Interviewer: The target is a DUF1330 domain-containing protein from a Hyphomicrobiales bacterium: MPAIMIALNTINRENPEALAAYADGAMPLIKAAGGKLAGRYVYEETIVGGGFPDVVFTVEFPSAQIIKDLFNSEAYQALIPHRNKAFTSFNVCICNAP

The starting binder is a nanobody, numbered sequentially along its chain: QVKLQESGGGLVQPGESLTLSCAVSVRMSDVQKAGWYRQAPGKQREMVASISKSGYTKYLDSVKGRFTVSRDNTKNTVKLQMNSLKPEDTAIYYCNADYFGGDFLYDYWGQGTQVTVSS

Computed backbone of the complex, before any changes:
Amino acid sequence: MPAIMIALNTINRENPEALAAYADGAMPLIKAAGGKLAGRYVYEETIVGGGFPDVVFTVEFPSAQIIKDLFNSEAYQALIPHRNKAFTSFNVCICNAP
Amino acid sequence: QVKLQESGGGLVQPGESLTLSCAVSVRMSDVQKAGWYRQAPGKQREMVASISKSGYTKYLDSVKGRFTVSRDNTKNTVKLQMNSLKPEDTAIYYCNADYFGGDFLYDYWGQGTQVTVSS
């Protein structure tokens, strides 16, 4: 059953080197796991509420288990120090595919 | 590799104007957001002005009405027109741009240009 990964990221403007290190490591891992970009949305303006991310990515994977295995992998875990410096907020969830 | 290069800084008197320019090494139409930050000695870097790909602008409250950010897709530049300059505007001004490198959004900075408004 295909699954959708949603990533909600707020960039740490103080550390662009960590952002690049995370992106350069994570994107190949996502692609190798069969992730296909479904959408990317850059924040522009608030209408109601607050606390919105800078960017939202939607990525389709062949299954939810593949997403879980990716985030639990040693290769991905090695990127977490870069991730912690690269973002002031980093949230990922799995959603049902329509 | 995206490169940003600022120019146009200098020493001016209060009430005078300066135009800062930032040359961007990629097509400006592909830049998602660009803008200007500044950092005075002993202070944190703060956003001064930004302009989105769609043309939506945001400004620091203290510069609203005096500063205007614009982008020129033909010349691949981001500009900051600074009018009615005050000593409090003295800082290093940095160009900043968010750009999709492949599928991921990257954040790029220039080296900065000094603006000094005599007191």

Where do they meet?

Designer: The nanobody's CDR3 lies across target helix residues, including L19, A23, D24 and M27, and strand residues R40, V42 and F57. Target loops present R13 to CDR3, and E44 and E45 to CDR2. All structures and binding effects here are computed, not measured. Each substitution is made in the binder, on the best design so far, called the parent.

Interviewer: Take S54V+L105M+Y106V. In CDR2, S54 hydrogen-bonds to target E44. In CDR3, L105 touches target V55, while Y106 covers target A20 and A23 and hydrogen-bonds to D24. Does this weaken binding?

Designer: Yes, sharply, in the prediction, and no reliable pose emerges. Valine cannot make either side-chain hydrogen bond, which may matter, but the three effects cannot be separated.

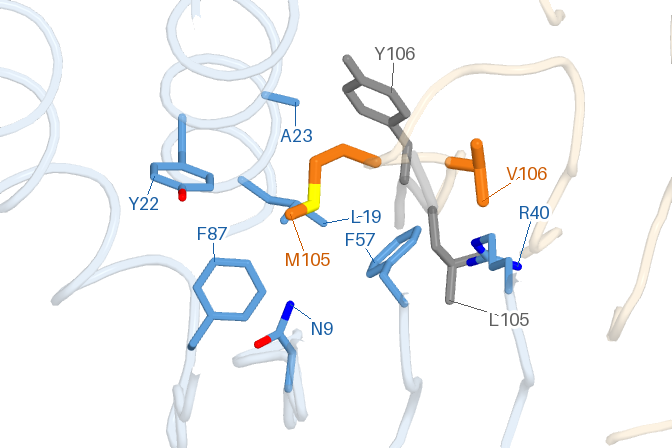
L105M and Y106V near target L19, A23 and F57, with old side chains gray, new ones orange and target residues blue. In every panel, a dashed line is a polar contact in that particular model; the text follows the consensus of the predictions, so the two can differ.

Interviewer: Q32K+D98S+L105P alters CDR1's Q32, which rests against target V42, CDR3's D98, which forms a salt bridge with target R13, and L105 again. True or false: it would outperform the parent.

Designer: False, it is predicted to fall far behind, with its placement uncertain. Serine gives up the charge pairing and proline restricts the backbone; either could contribute.

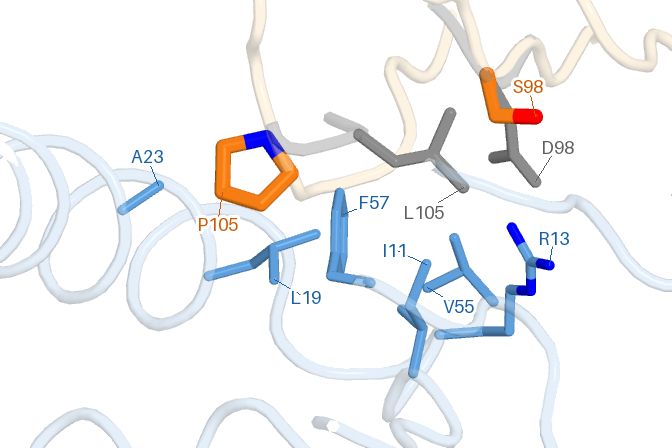
L105P and D98S, laid onto the parent's pose, near target R13, V55 and F57.

Interviewer: Q32Y+D98W+F104W also changes CDR3's F104, nestled among target L19, A23, M27, F57 and F87. Stronger or weaker than the parent?

Designer: Neither, it is modelled as about level. Y32 still meets target V42, and W104 keeps the old contacts and adds Y22. W98 lies against target I11, R13, V42 and D54, while framework Y37 gains a hydrogen bond to R13. These contacts may offset the lost salt bridge.

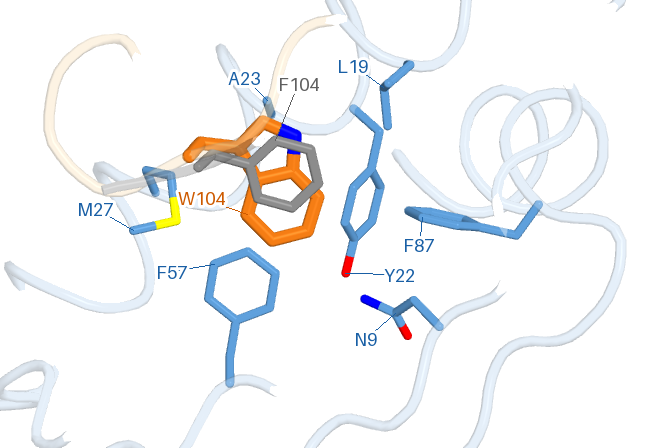
F104W among target L19, Y22, A23, M27, F57 and F87.

Interviewer: CDR2's Y56 leans on target E44 and E45. Explain what Y56F does.

Designer: It leaves predicted binding essentially unchanged. Phenylalanine touches both glutamates too, so the hydroxyl seems dispensable.

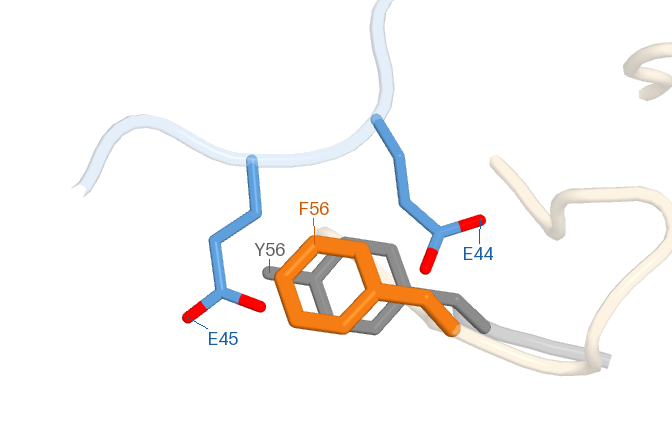
Y56F beside target E44 and E45.

Interviewer: In CDR3, G102's backbone hydrogen-bonds to target R40, and D103 pairs with that arginine while touching M27 and L37. Does G102D+D103Y+F104Y strengthen or weaken the complex?

Designer: Neither, by prediction. D102 forms a salt bridge with target K31, and the binder's G101 takes over the backbone bond to R40. Y103 spreads over target M27, I30, K31, L37 and V59, while Y104 retains only A23 and M27. The loop appears to trade contacts evenly.

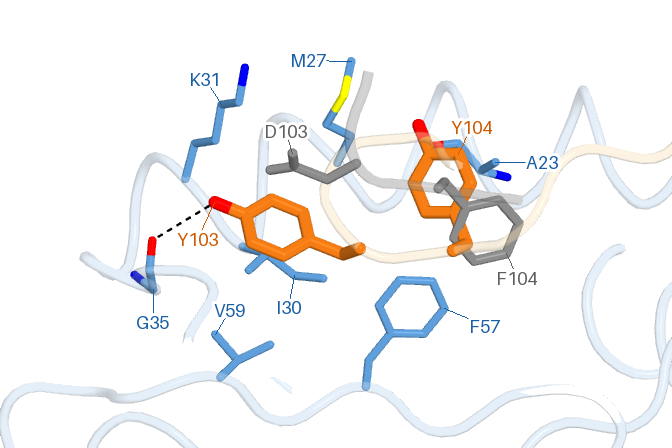
F104Y and D103Y near target A23, M27, I30, K31 and V59.

Interviewer: F100P+F104D+Y106K replaces three CDR3 aromatics, including F100, which sits against target R40, V42 and F57. Does it weaken binding?

Designer: No, computed binding looks unaffected, though the pose shifts. P100 only grazes target R40, and D104 touches L37 and makes a backbone hydrogen bond to R40. K106 lies along target L19, A20 and A23 and pairs with D24. That bridge and the repositioning may compensate for the missing rings.

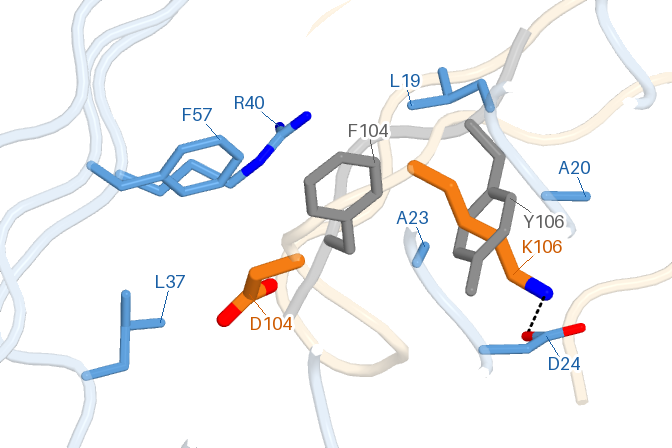
F104D and Y106K near target A20, A23, D24, L37 and R40.

Interviewer: Y56D+F104W+D107G changes the rings at 56 and 104, plus CDR3's D107, another salt-bridge partner of target R13. True or false: it would beat the parent.

Designer: False, predicted binding is far poorer, without a dependable pose. W104 is tolerated in another combination, so suspicion falls on placing an acid beside two target glutamates, or on glycine loosening the loop.

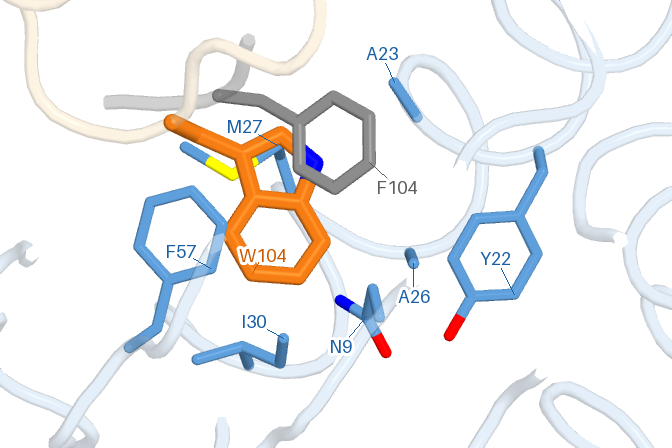
F104W near target Y22, A23, M27 and F57.

Interviewer: S54H replaces a serine that bonds to target E44. Stronger or weaker?

Designer: About on par in the model. Histidine makes that hydrogen bond too, apparently doing the same job despite its size.

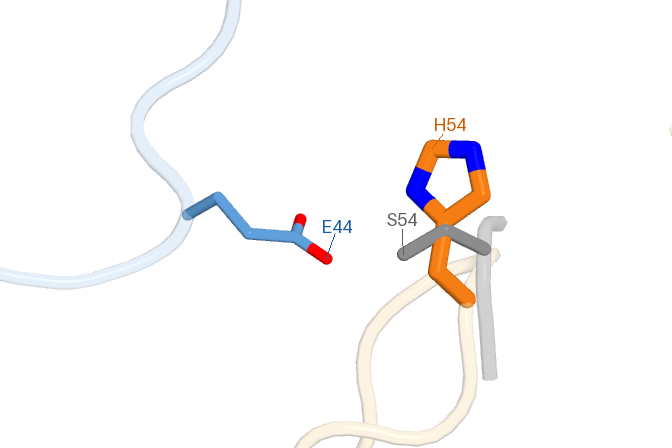
S54H beside target E44.

Interviewer: What does Y56R do, replacing the ring against target E44 and E45?

Designer: Expected binding stays about the same. Arginine keeps both contacts and forms salt bridges with both glutamates. Perhaps the cost of stripping water from the charges cancels the attraction.

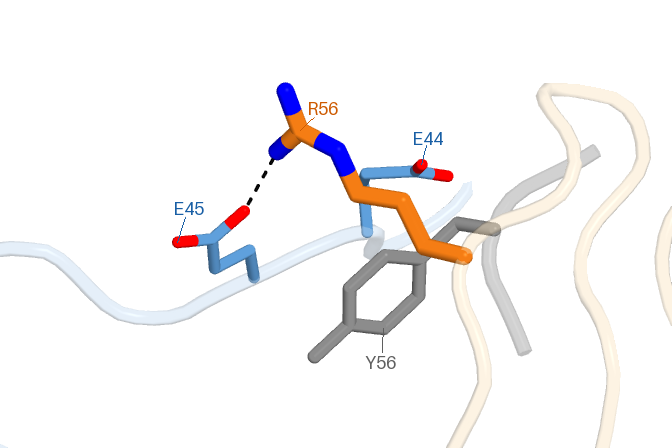
Y56R beside target E44 and E45.

Interviewer: G102S+L105V+Y106L alters CDR3's contacts with target R40, V55 and the helix around D24. Does it strengthen or weaken the complex?

Designer: It weakens the predicted complex greatly, leaving no trustworthy pose. Leucine cannot hydrogen-bond to target D24, a plausible cost, but the other substitutions may share responsibility.

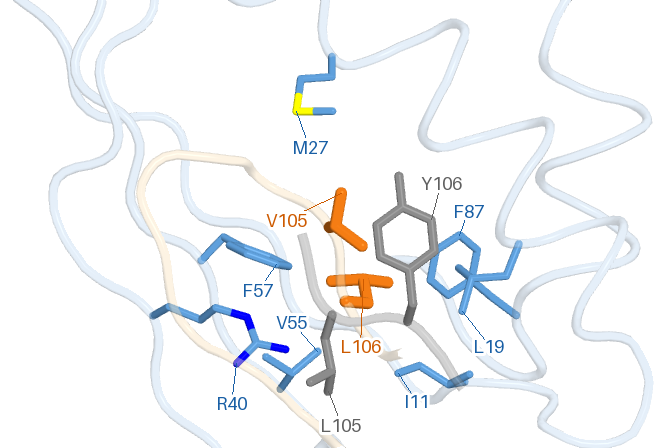
Y106L and L105V near target L19, R40, V55 and F57.

Interviewer: F104V changes only the ring among target L19, A23, M27, F57 and F87. Does it weaken binding?

Designer: Yes, the model says so. Valine reaches only target A23 and M27. The lost packing probably matters when no other substitution makes up for it.

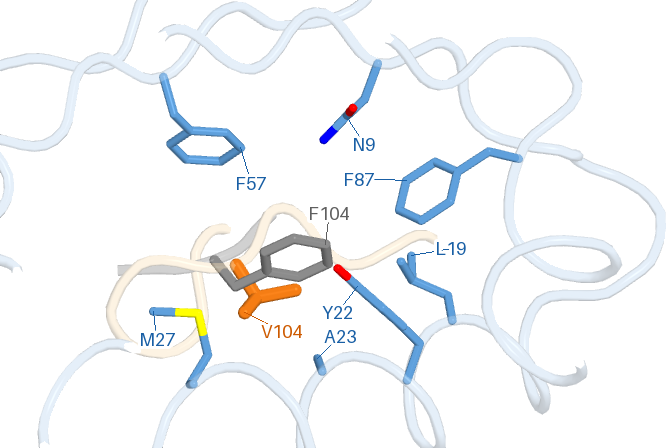
F104V near target L19, A23, M27, F57 and F87.

Interviewer: In S54E+N96S+D98S, S54 starts out bonded to target E44, CDR3's N96 just brushes target R13, and D98 pairs with it. True or false: this would outperform the parent.

Designer: False, it is expected to do much worse, and its pose is unresolved. Repulsion from target E44 and loss of the R13 bridge are both possible causes.

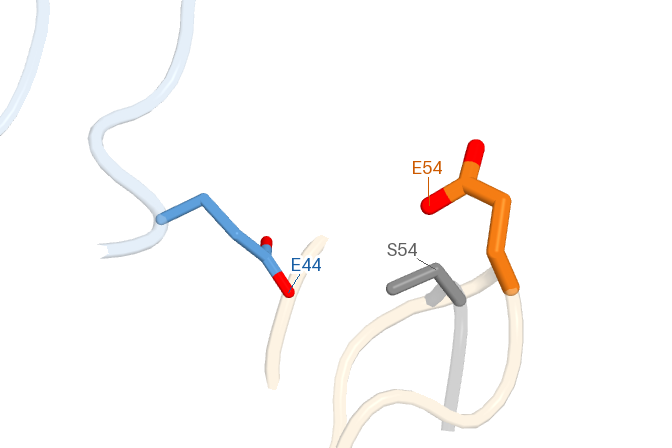
S54E beside target E44.

Interviewer: CDR2's S52 also hydrogen-bonds to target E44. Is S52W stronger or weaker?

Designer: Stronger, as predicted, and it becomes the parent. Tryptophan rests against target E44 and hydrogen-bonds to the backbone of Y43, while the binder's F104 picks up target Y22. The indole likely helps by combining a broad surface with a hydrogen-bond donor.

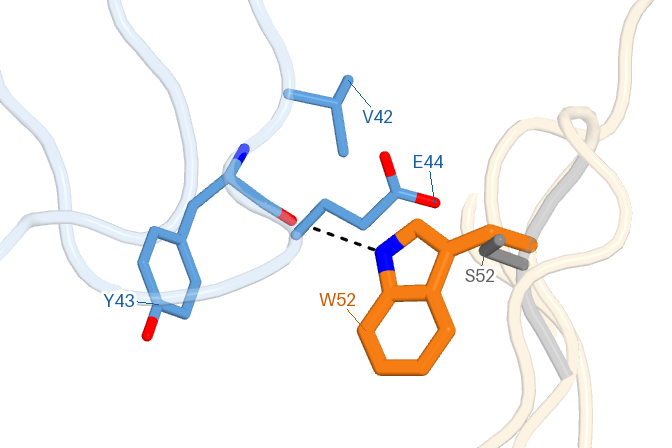
S52W beside target V42, Y43 and E44.

Interviewer: Explain what G102Y does to this parent, where the glycine's backbone bonds to target R40.

Designer: It severely impairs predicted binding, and no convincing pose remains. Aspartate is tolerated here in an earlier combination, so glycine is not obligatory, but a bulky ring may crowd the loop.

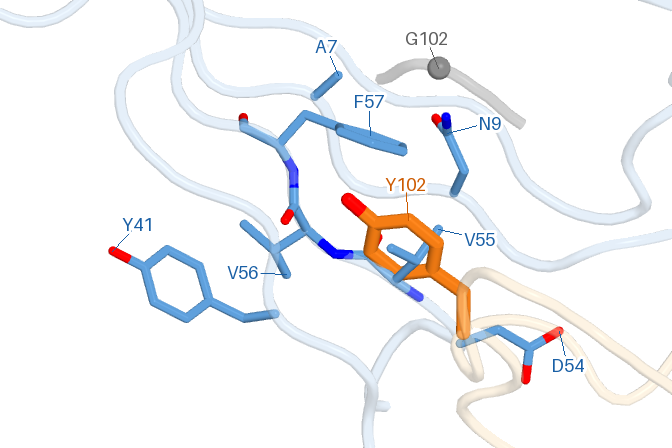
G102Y, laid onto the parent's pose, near target Y41, V55 and F57.

Interviewer: D107V replaces an aspartate paired with target R13. Does it strengthen or weaken the complex?

Designer: It strengthens the modelled complex greatly and is carried forward. Valine settles against target I11 and L19, suggesting that this spot suits a nonpolar side chain better than a charge. The framework also engages more: Y37 hydrogen-bonds to target R13, W109 leans on it, and R45 forms a salt bridge with target E14.

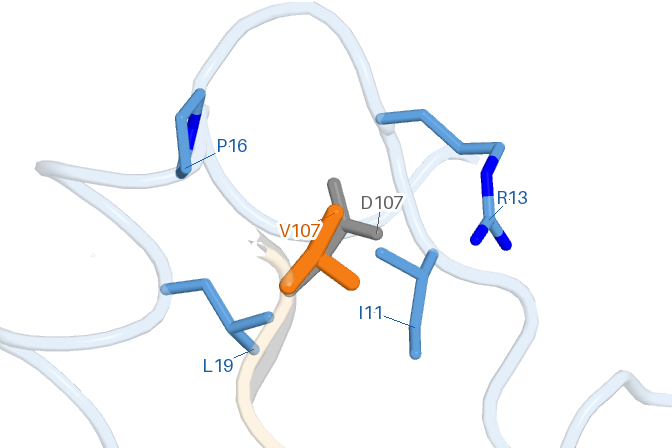
D107V among target I11, R13, P16 and L19.

Interviewer: In M28I+G101R+F104D, neither CDR1's M28 nor CDR3's G101 has a steady target contact, and F104 now touches target A23, A26, M27 and I30. Does this weaken binding?

Designer: No, it strengthens predicted binding, giving a new parent. R101 pairs with target D24, and the binder's D103 gains a salt bridge with target K31. D104 keeps only target A23 and M27, and I28 makes no lasting contact. The new bridges may outweigh the reduced packing, though no single substitution can take the credit.

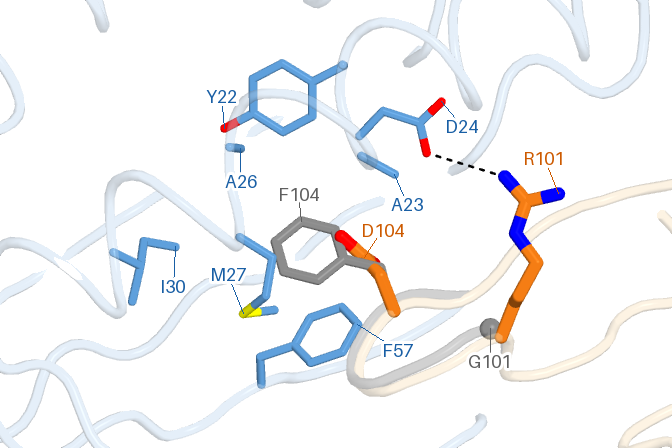
F104D and G101R near target A23, D24, M27 and I30.

Interviewer: Y106 still covers target A20 and A23 and bonds to D24. True or false: Y106F would outperform the parent.

Designer: False, it is computed to underperform. The ring still covers both alanines, but the bond to target D24 goes, as does the bridge from binder D103 to target K31. This hydroxyl probably helps hold the loop in position.

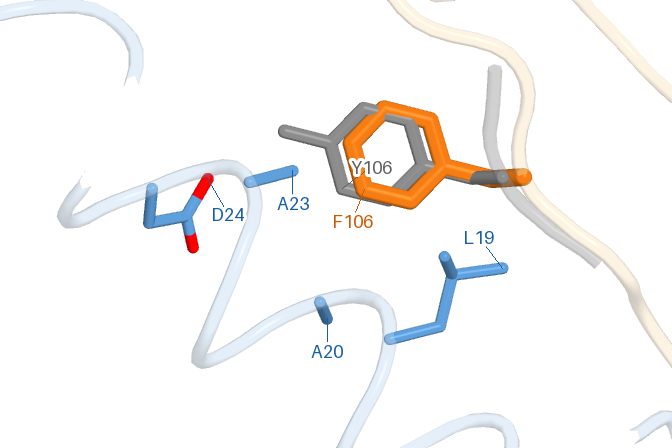
Y106F near target L19, A20, A23 and D24.

Interviewer: W52S+Y56R+D103L changes the CDR2 rings at target Y43, E44 and E45, plus D103, which touches target M27 and L37, pairs with K31 and bonds through its backbone to R40. Stronger or weaker?

Designer: Weaker, in the prediction. S52 bonds to target E44 again and R56 bridges both glutamates, while L103 keeps M27 and L37 but loses both polar links. Since Y56R alone is neutral on an earlier parent, undoing W52 and removing the aspartate are the likelier costs.

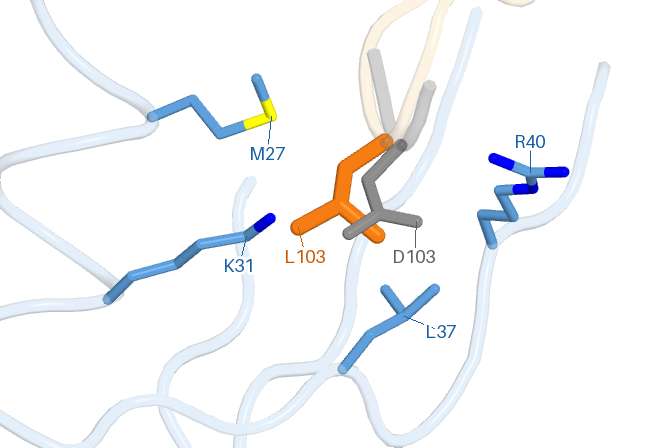
D103L near target M27, K31, L37 and R40.

Interviewer: Which design comes out best overall?

Designer: The one carrying M28I+S52W+G101R+F104D+D107V, predicted to bind far better than the start, with a confidently modelled interface: QVKLQESGGGLVQPGESLTLSCAVSVRISDVQKAGWYRQAPGKQREMVASIWKSGYTKYLDSVKGRFTVSRDNTKNTVKLQMNSLKPEDTAIYYCNADYFRGDDLYVYWGQGTQVTVSS

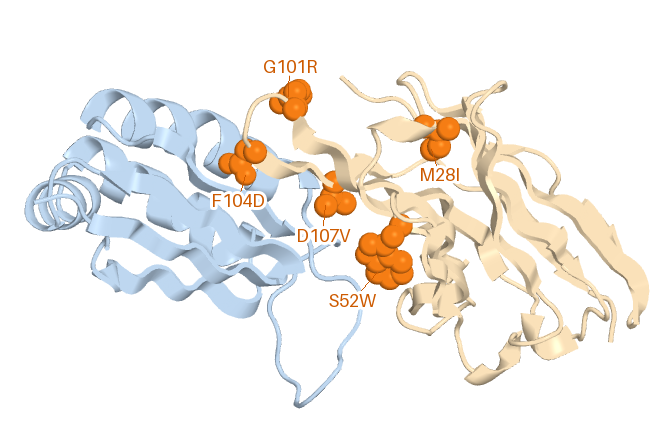
The final complex, with the target pale blue, the binder pale orange and side chains that differ from the start as orange spheres.

Interviewer: What does this target want from a binder?

Designer: The predictions most clearly favor valine at binder position 107, against target I11 and L19, and tryptophan at 52, against the Y43 backbone and E44. At 106 they favor a side chain that covers the target's helix alanines and offers D24 a polar partner. The best design also pairs binder R101, D103 and D98 with target D24, K31 and R13, respectively, and keeps F100 and L105 against the target's strands, though none of those is tested alone.

Binder position 54 accepts serine or histidine as a hydrogen-bond partner, and 56 accepts an aromatic or arginine. Position 104 depends on context: valine alone loses ground, yet aspartate is accommodated alongside other changes.

The predictions argue against tyrosine at 102 and against removing the hydroxyl at 106. Acids at 54 or 56, facing the target's glutamates, and replacements for L105 also look risky, although that evidence comes only from combined substitutions.